The starting design was a 67-residue minibinder with an N-terminal loop and two interface helices, set against a coil containing protein from an unclassified Ackermannviridae phage. All structures and binding outcomes here came from computational prediction, and none was measured in an assay.

Target sequence: MTVYTDPFAKMVAAKASQLKLNEAEKAEATKRALADIRKENKREAALEMQTTLNSECDEVVLFLKSSPSVILKDRADTDFHIYLCCDKIGRRVRMFCRSTTLFDTEMMNVILKDVIGDDYKTENKGSGQFQISSVEWDYVPELINKLCAEAREWL

Starting binder: SSLDYFYDPTDEEEALIVRTILIIANGDSSKLSREELRAAVNIAMILVKQGKVKGKTDEEIIKVLQN

A model of the two together, with the target as the first chain:
Amino acid sequence: MTVYTDPFAKMVAAKASQLKLNEAEKAEATKRALADIRKENKREAALEMQTTLNSECDEVVLFLKSSPSVILKDRADTDFHIYLCCDKIGRRVRMFCRSTTLFDTEMMNVILKDVIGDDYKTENKGSGQFQISSVEWDYVPELINKLCAEAREWL
Amino acid sequence: SSLDYFYDPTDEEEALIVRTILIIANGDSSKLSREELRAAVNIAMILVKQGKVKGKTDEEIIKVLQN
Repeated sequence: MTVYTDPFAKMVAAKASQLKLNEAEKAEATKRALADIRKENKREAALEMQTTLNSECDEVVLFLKSSPSVILKDRADTDFHIYLCCDKIGRRVRMFCRSTTLFDTEMMNVILKDVIGDDYKTENKGSGQFQISSVEWDYVPELINKLCAEAREWL
Repeated sequence: SSLDYFYDPTDEEEALIVRTILIIANGDSSKLSREELRAAVNIAMILVKQGKVKGKTDEEIIKVLQN
């Protein structure tokens, strides 16, 4: 006799397969729910960032699809731009600073060390783009204000 | 604040987050209200980021959640 001719063993195998399918369906539904909630959380975080920056910074804060960015007020003709997005570490952000003509890497590092000391990582992306990683959120409004003030000194 | 959940999980972290949500939801997240689901997601994301889930049994994770 094989397993296929034993009615009890066939029933047990069928039930086990159904339970496994049910568990997989619930895990997949949970994965979709996680994605939906994460999308909402990103929107809420961007709104919180925008609210804070609008209150504490003088420059224009723009939404670019749930990512706040900063340009110089009344000088949108320059290439100065700061984009903010989440970092891999909570309450920390990545800042992408773009300026091909306004100031150099040495001045950027002076400002960074003044505001946040050594608690950051930088990467020169080339073409006037500079990434600042792992910036604790609490420093971000002051850092933006100082970066923008420095950019204006070079206009 | 919303910034406490402001990170992108790795694939491993995502799997741990899903597992933790299911533990909170007693195996079925569809039975949670929207508010309960959001809380479960947020708690799971925090615990996984803090390293309090990886390498633990379901029973150990339940104890962490009760704390």

The binder's first helix laid I17, V18, I21 and L22 along the target's helical surface from A27 to L34, with E14 against the target's K31. On its second helix, L37 and V41 packed around the target's I37, while R34 and R38 formed salt bridges with the target's E40. In the binder's loop, L3 rested on the target's E48, M49 and W137, F6 reached the strand residues C85 and C86, and D8 paired with the target's R38 and K42.

## Variant 1: E14Q/L37I

With E14Q/L37I, predicted binding suffered relative to the starting design. The binder's E14 had packed on the target's K31, which the neutral glutamine only grazed. At binder position 37, isoleucine kept the target's I37 but lost A33, perhaps because branching near the backbone changes its reach. The binder's S29 also stopped packing on the target's T30. Either swap could have been responsible.

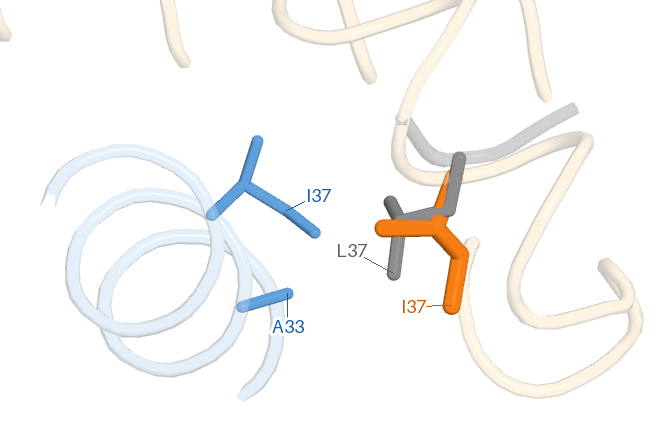
The binder's L37I swap beside target A33 and I37, with the old side chain gray, the new one orange and target residues blue. Here and below, any dashes link polar atoms that lie close in one sampled model; the discussion ignores those that don't recur across predictions.

## Variant 2: L3R/L22G

Set against the starting design, the L3R/L22G variant was predicted to bind more weakly. Arginine left the leucine's site on the target's E48, M49 and W137 for a salt bridge with D119, and the pose shifted, taking the binder's S2 off the target. Glycine removed the first-helix side chain that had covered the target's A27 and T30. It also favors helices poorly, so it may have cost both packing and stability.

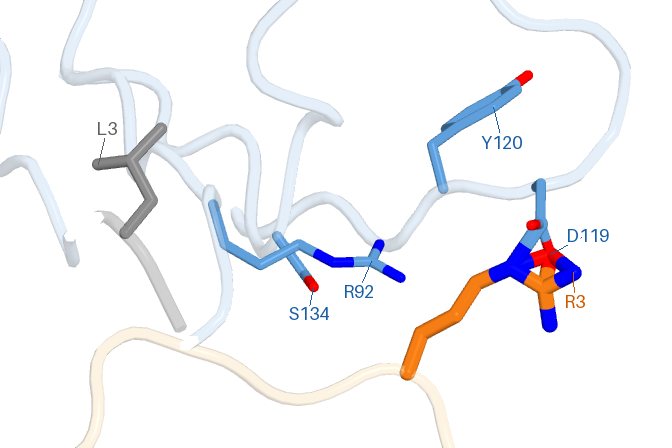
L3R with target R92, D119, Y120 and S134, the old binder laid onto the new pose.

## Variant 3: L3N/I17F/S29V

In terms of predicted binding, L3N/I17F/S29V was a long step backward. The binder could not be placed reliably, leaving no new contacts to read. Phenylalanine may have crowded the spot where the binder's I17 met the target's L34, and valine lacks the hydroxyl that S29 could offer the target's T30. Asparagine also replaced a hydrophobic contact in the loop.

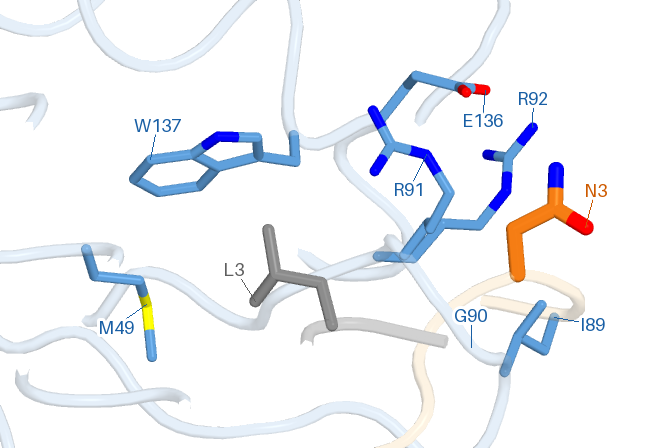
L3N near target M49, R91 and W137, the variant laid onto the earlier pose.

## Variant 4: L3S/R38K

Predicted binding was essentially unaffected by L3S/R38K. Serine gave up the leucine's contacts, but the pose shifted and the binder's F6 picked up the target's D87 and R94. On the second helix, lysine kept the target's I37 and E40 and added a salt bridge to E44. Gains may have offset losses, and the original L3 site appeared dispensable. The starting design remained the current lead.

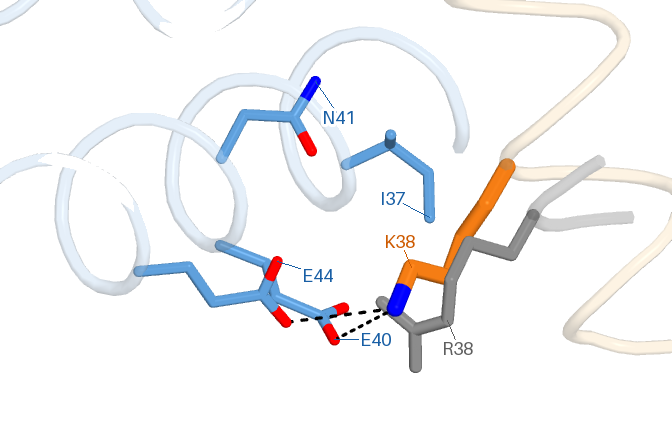
The binder's R38K swap with target I37, E40, N41 and E44.

## Variant 5: L3S/D4G/Y5R

Compared with the current lead, L3S/D4G/Y5R was predicted to bind more tightly. The binder's S2 and S3 made no lasting contact, and R5 only brushed the target. G4, however, formed backbone hydrogen bonds with the target's R92 and S134, where aspartate had merely grazed R91. The binder's F6 gained the target's D87, V93 and R94.

Glycine's backbone freedom plausibly let the loop settle against the strands, though the swaps were not separated. All three were carried forward.

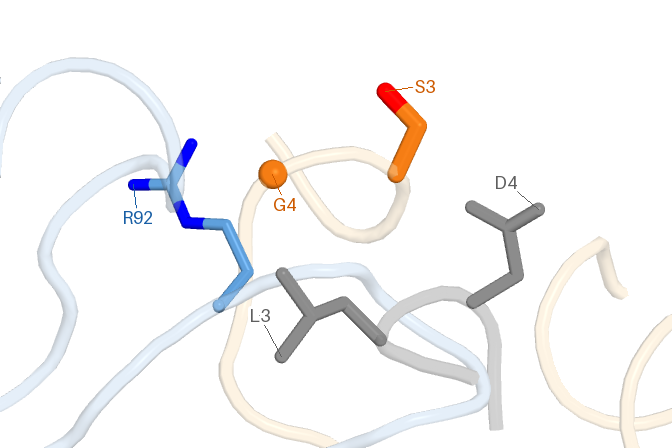
L3S and D4G beside target R92, the old binder laid onto the new pose.

## Variant 6: R5Y/S29T

R5Y/S29T was a step back from the new lead in predicted binding. The restored tyrosine packed on the target's K121 and hydrogen-bonded to it, more contact than arginine had made. Threonine at binder position 29 still packed on the target's T30 but lacked the serine's hydrogen bond. That loss may have mattered, or tyrosine may have suited the rearranged loop less well.

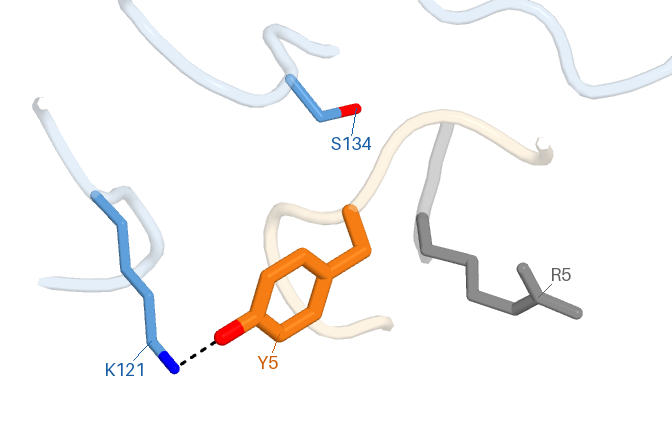
R5Y with target K121 and S134.

## Variant 7: D8L/S29T/I46A

With D8L/S29T/I46A, predicted binding suffered badly. Leucine could not replace the salt bridge from the binder's D8 to the target's R38, and alanine lost a faint contact with the target's I89. The pose shifted and the binder's G4 lost both backbone hydrogen bonds. T29 did hydrogen-bond to the target's T30 this time, so threonine could make that bond. The missing charge pair was the likelier culprit, perhaps because it had tethered the loop.

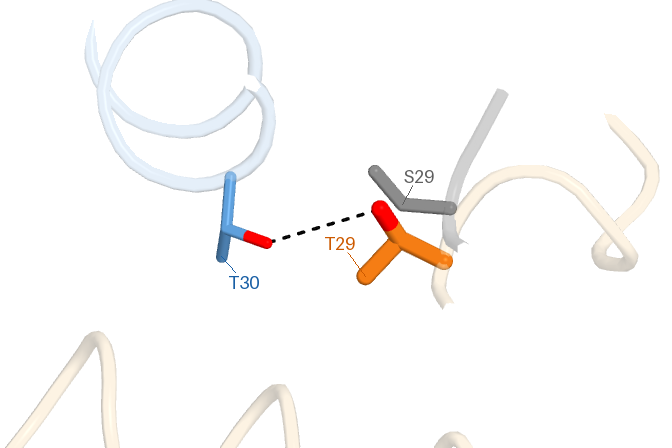
S29T beside target T30.

## Variant 8: E14Q/L37V

Against the current lead, E14Q/L37V was predicted to bind far more weakly, and no dependable pose emerged. The binder again lost the acid beside the target's K31, and valine offered less reach toward the target's A33 than leucine had. This echoed variant 1, but both included E14Q, so the two positions could not be disentangled.

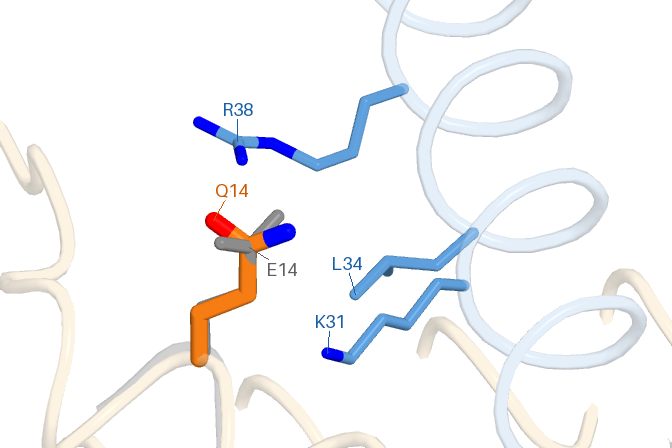
E14Q with target K31, L34 and R38.

## Variant 9: E14W/D28Y

For modelled binding, E14W/D28Y was a large step backward, leaving the binder's placement uncertain. Its E14 and D28 had rested against the target's K31 and K26. Both swaps put a bulky, uncharged ring where an acid had faced a lysine, so lost charge complementarity or crowding could have been the cause.

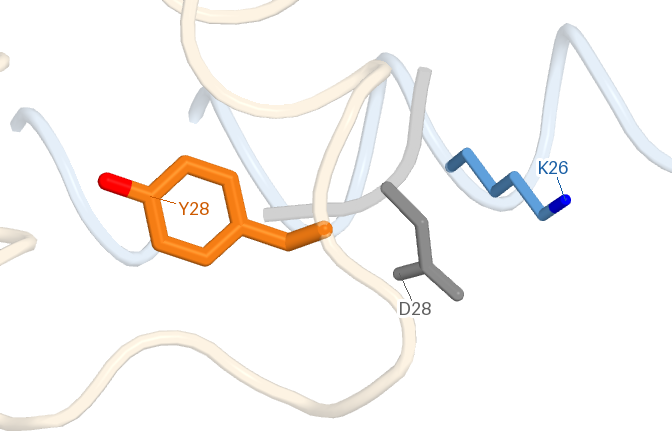
D28Y beside target K26, the variant laid onto the earlier pose.

## Variant 10: F6L/Y7D/L22D

Predicted binding fell sharply with F6L/Y7D/L22D. The binder's F6 had spread over the target's C85 to D87 and R92 to R94, whereas leucine reached only R94. Aspartate at binder position 7 lost the backbone hydrogen bond to the target's D87, possibly through repulsion between the acids, and G4's bonds went too.

On the first helix, D22 traded packing on the target's A27 and T30 for a hydrogen bond to T30. New polar contacts elsewhere apparently did not make up for the lost packing.

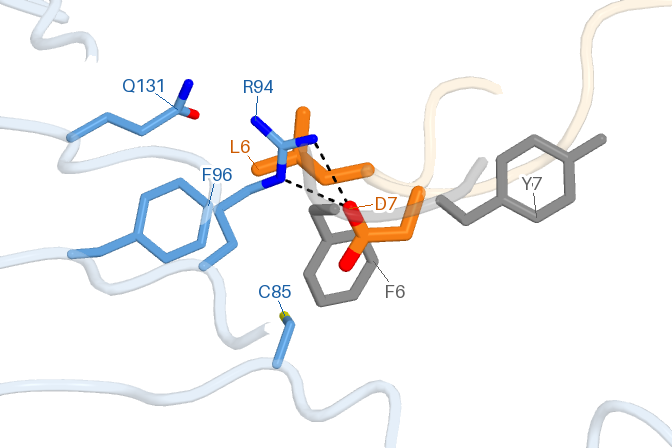
F6L and Y7D with target C85, R94, F96 and Q131, the old binder laid onto the new pose.

## Variant 11: Y7R/I17N

The Y7R/I17N variant was expected to bind more weakly than the current lead. Arginine also lost the backbone bond to the target's D87, so repulsion alone could not explain position 7. The binder's G4 and F6 lost their bonds to the target's S134, although F6 gained one to R94. Perhaps a ring at position 7 helped hold the loop in register. N17 still touched the target's L34, but a polar amide is a poorer partner for leucine.

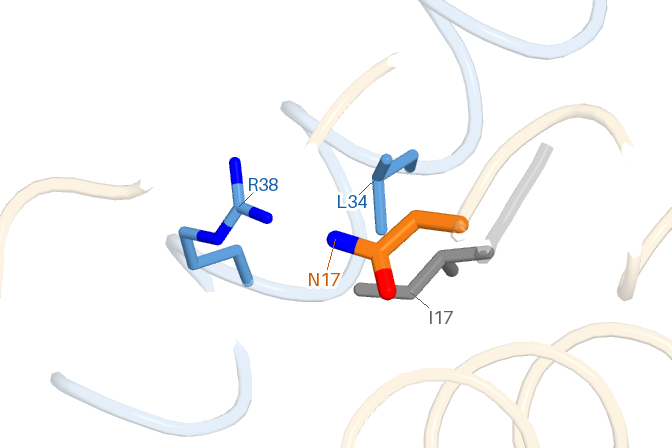
I17N with target L34 and R38.

## Variant 12: R38K/V41A

In predicted binding, R38K/V41A was an improvement over the current lead. Lysine kept the arginine's packing on the target's I37 and its salt bridges to E40 and E44, despite lying near the like-charged K88. Alanine kept the target's I37 but released L34. Elsewhere, the binder's Y7 gained the target's I89 and its R34 gained I37, while I21, L22 and L37 each lost some packing.

A smaller residue at position 41 may have let the helix reseat, but these mixed changes did not clearly explain the gain. Both swaps were carried forward.

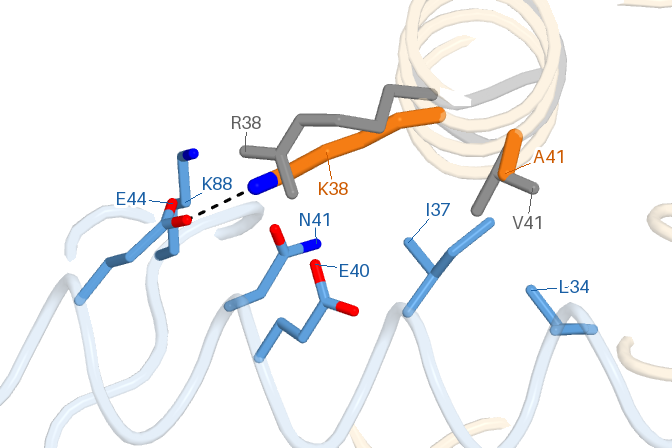
The binder's R38K and V41A swaps with target L34, I37, E40, N41, E44 and K88.

## Variant 13: Y7F/K38R

With Y7F/K38R, predicted binding was about unchanged. Phenylalanine preserved the backbone bond to the target's D87 and the packing on I89, suggesting that the tyrosine hydroxyl was unnecessary. Arginine kept both salt bridges and added a hydrogen bond to the target's N41. Either basic residue seemed to serve at binder position 38, which hinted that V41A had mattered more in variant 12. The current lead stayed as it was.

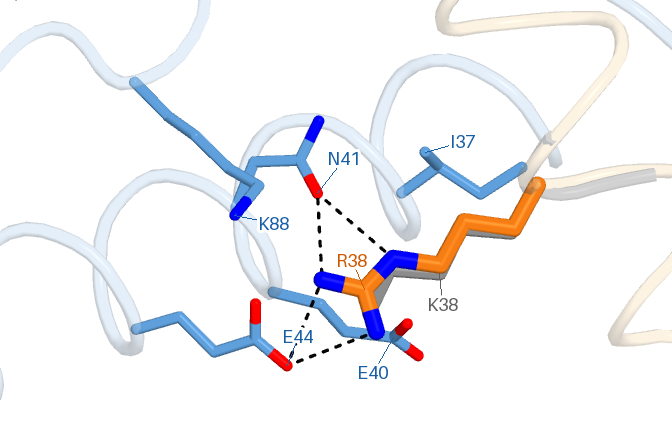
The binder's K38R swap with target I37, E40, N41, E44 and K88.

## Variant 14: S3Q/L37Y

Next to the current lead, S3Q/L37Y was predicted to bind much more weakly, with no trustworthy pose. The binder's S3 had made no lasting contact, which put more suspicion on the tyrosine. Although the binder's L37 only skimmed the target's A33 and I37, there may have been no room between the helices for a ring.

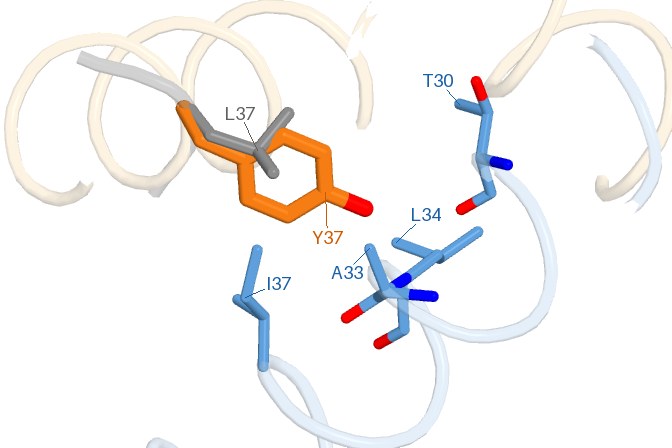
L37Y with target T30, A33, L34 and I37, the variant laid onto the earlier pose.

## Variant 15: V18S/M45H

V18S/M45H was a major setback in computed binding and gave no reliable placement. The binder's V18 had covered the target's A27, T30 and K31, while M45 had bridged the target's helix at L34 and R38 and its loop at I89. A small polar serine and a rigid, polar histidine were probably poor substitutes at these well-packed sites.

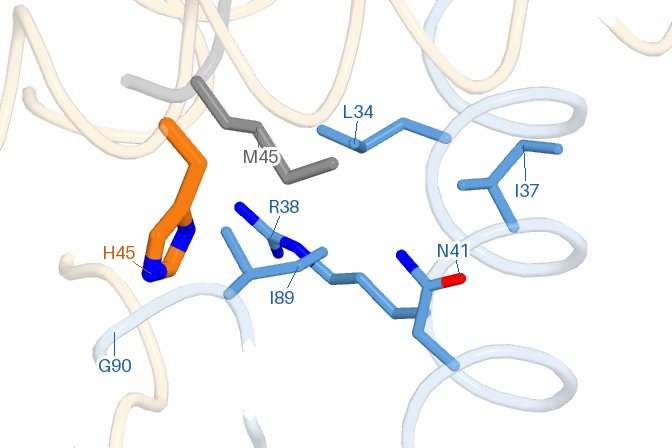
M45H with target L34, I37, R38, N41, I89 and G90.

## Variant 16: E14T/L37Q/K38R

Predicted binding dropped steeply with E14T/L37Q/K38R, and the pose again could not be trusted. K38R had been tolerated in variant 13, so the other swaps were more suspect. Threonine removed the acid that by now formed a salt bridge with the target's K31, and glutamine put a polar group beside the target's hydrophobic A33 and I37.

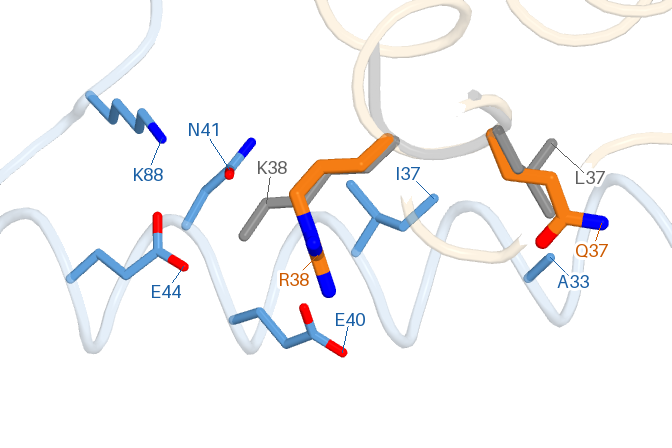
The binder's K38R and L37Q swaps with target A33, I37, E40 and E44, the variant laid onto the earlier pose.

## Variant 17: Y7R/D8I/V18A

Relative to the current lead, Y7R/D8I/V18A was predicted to bind far more weakly. The binder adopted a different pose in which R7 had no lasting contact, and I8 lay on the target's I89 instead of pairing with its R38. A18 met the target's L34 in place of A27, T30 and K31. Removing anchors from both loop and helix probably left too little to hold the original arrangement.

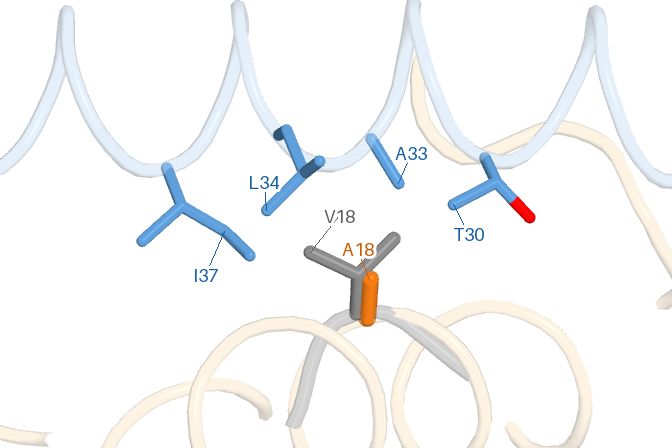
V18A with target T30, A33, L34 and I37, the old binder laid onto the new pose.

## Variant 18: Y7F/A39E

In terms of predicted binding, Y7F/A39E was an improvement, and both swaps were kept. F7 matched the tyrosine's contacts with the target's D87 and I89, and binder position 39 made no lasting contact as either alanine or glutamate. The only addition was the binder's I46 packing on the target's I89. Since Y7F had brought no gain alongside K38R, glutamate may have helped indirectly, but the contacts did not settle it.

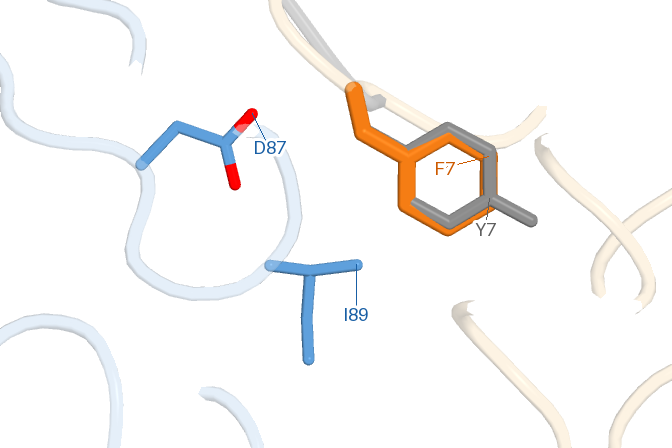
Y7F with target D87 and I89.

## What the target wants

Variant 18 was the best design overall, carrying L3S/D4G/Y5R/Y7F/R38K/A39E/V41A. It had a confidently modelled interface and was predicted to bind far better than the start.

Final binder: SSSGRFFDPTDEEEALIVRTILIIANGDSSKLSREELKEAANIAMILVKQGKVKGKTDEEIIKVLQN

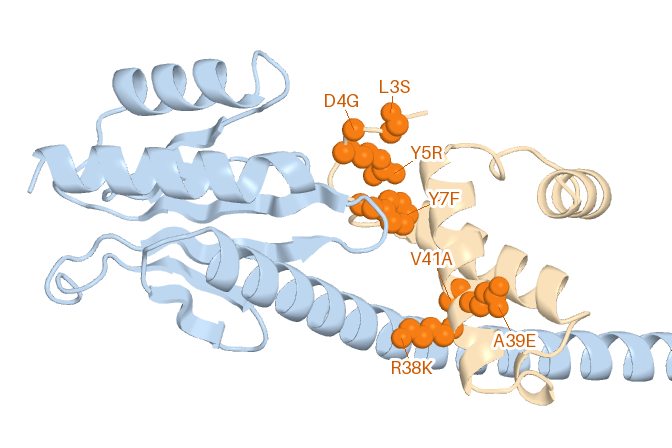
The final complex, with the target pale blue, the binder pale orange and side chains that differ from the start as orange spheres.

Because swaps always came in groups, preferences at single positions remain inferences. Against the target's strands, the predictions favored a binder loop with glycine at position 4, phenylalanine at 6 and an aromatic ring at 7, supporting backbone hydrogen bonds to the target's R92, S134 and D87.

Along the target's helix, they favored aliphatic side chains at binder positions 17, 18, 21 and 22, with leucine at 37 and a small alanine at 41. The binder's M45 linked that surface to the target's I89, which F7 and I46 also covered.

Around this core, they favored binder acids at 8, 14 and 28, facing the target's R38, K31 and K26, and binder bases at 34 and 38, facing its acidic E40/E44 patch. The binder's S29 supplied a hydrogen bond to the target's T30.

The predictions argued against removing those acids, replacing the rings at binder positions 6 and 7 with smaller or charged residues, and putting polar or bulky side chains into the hydrophobic contact between the helices.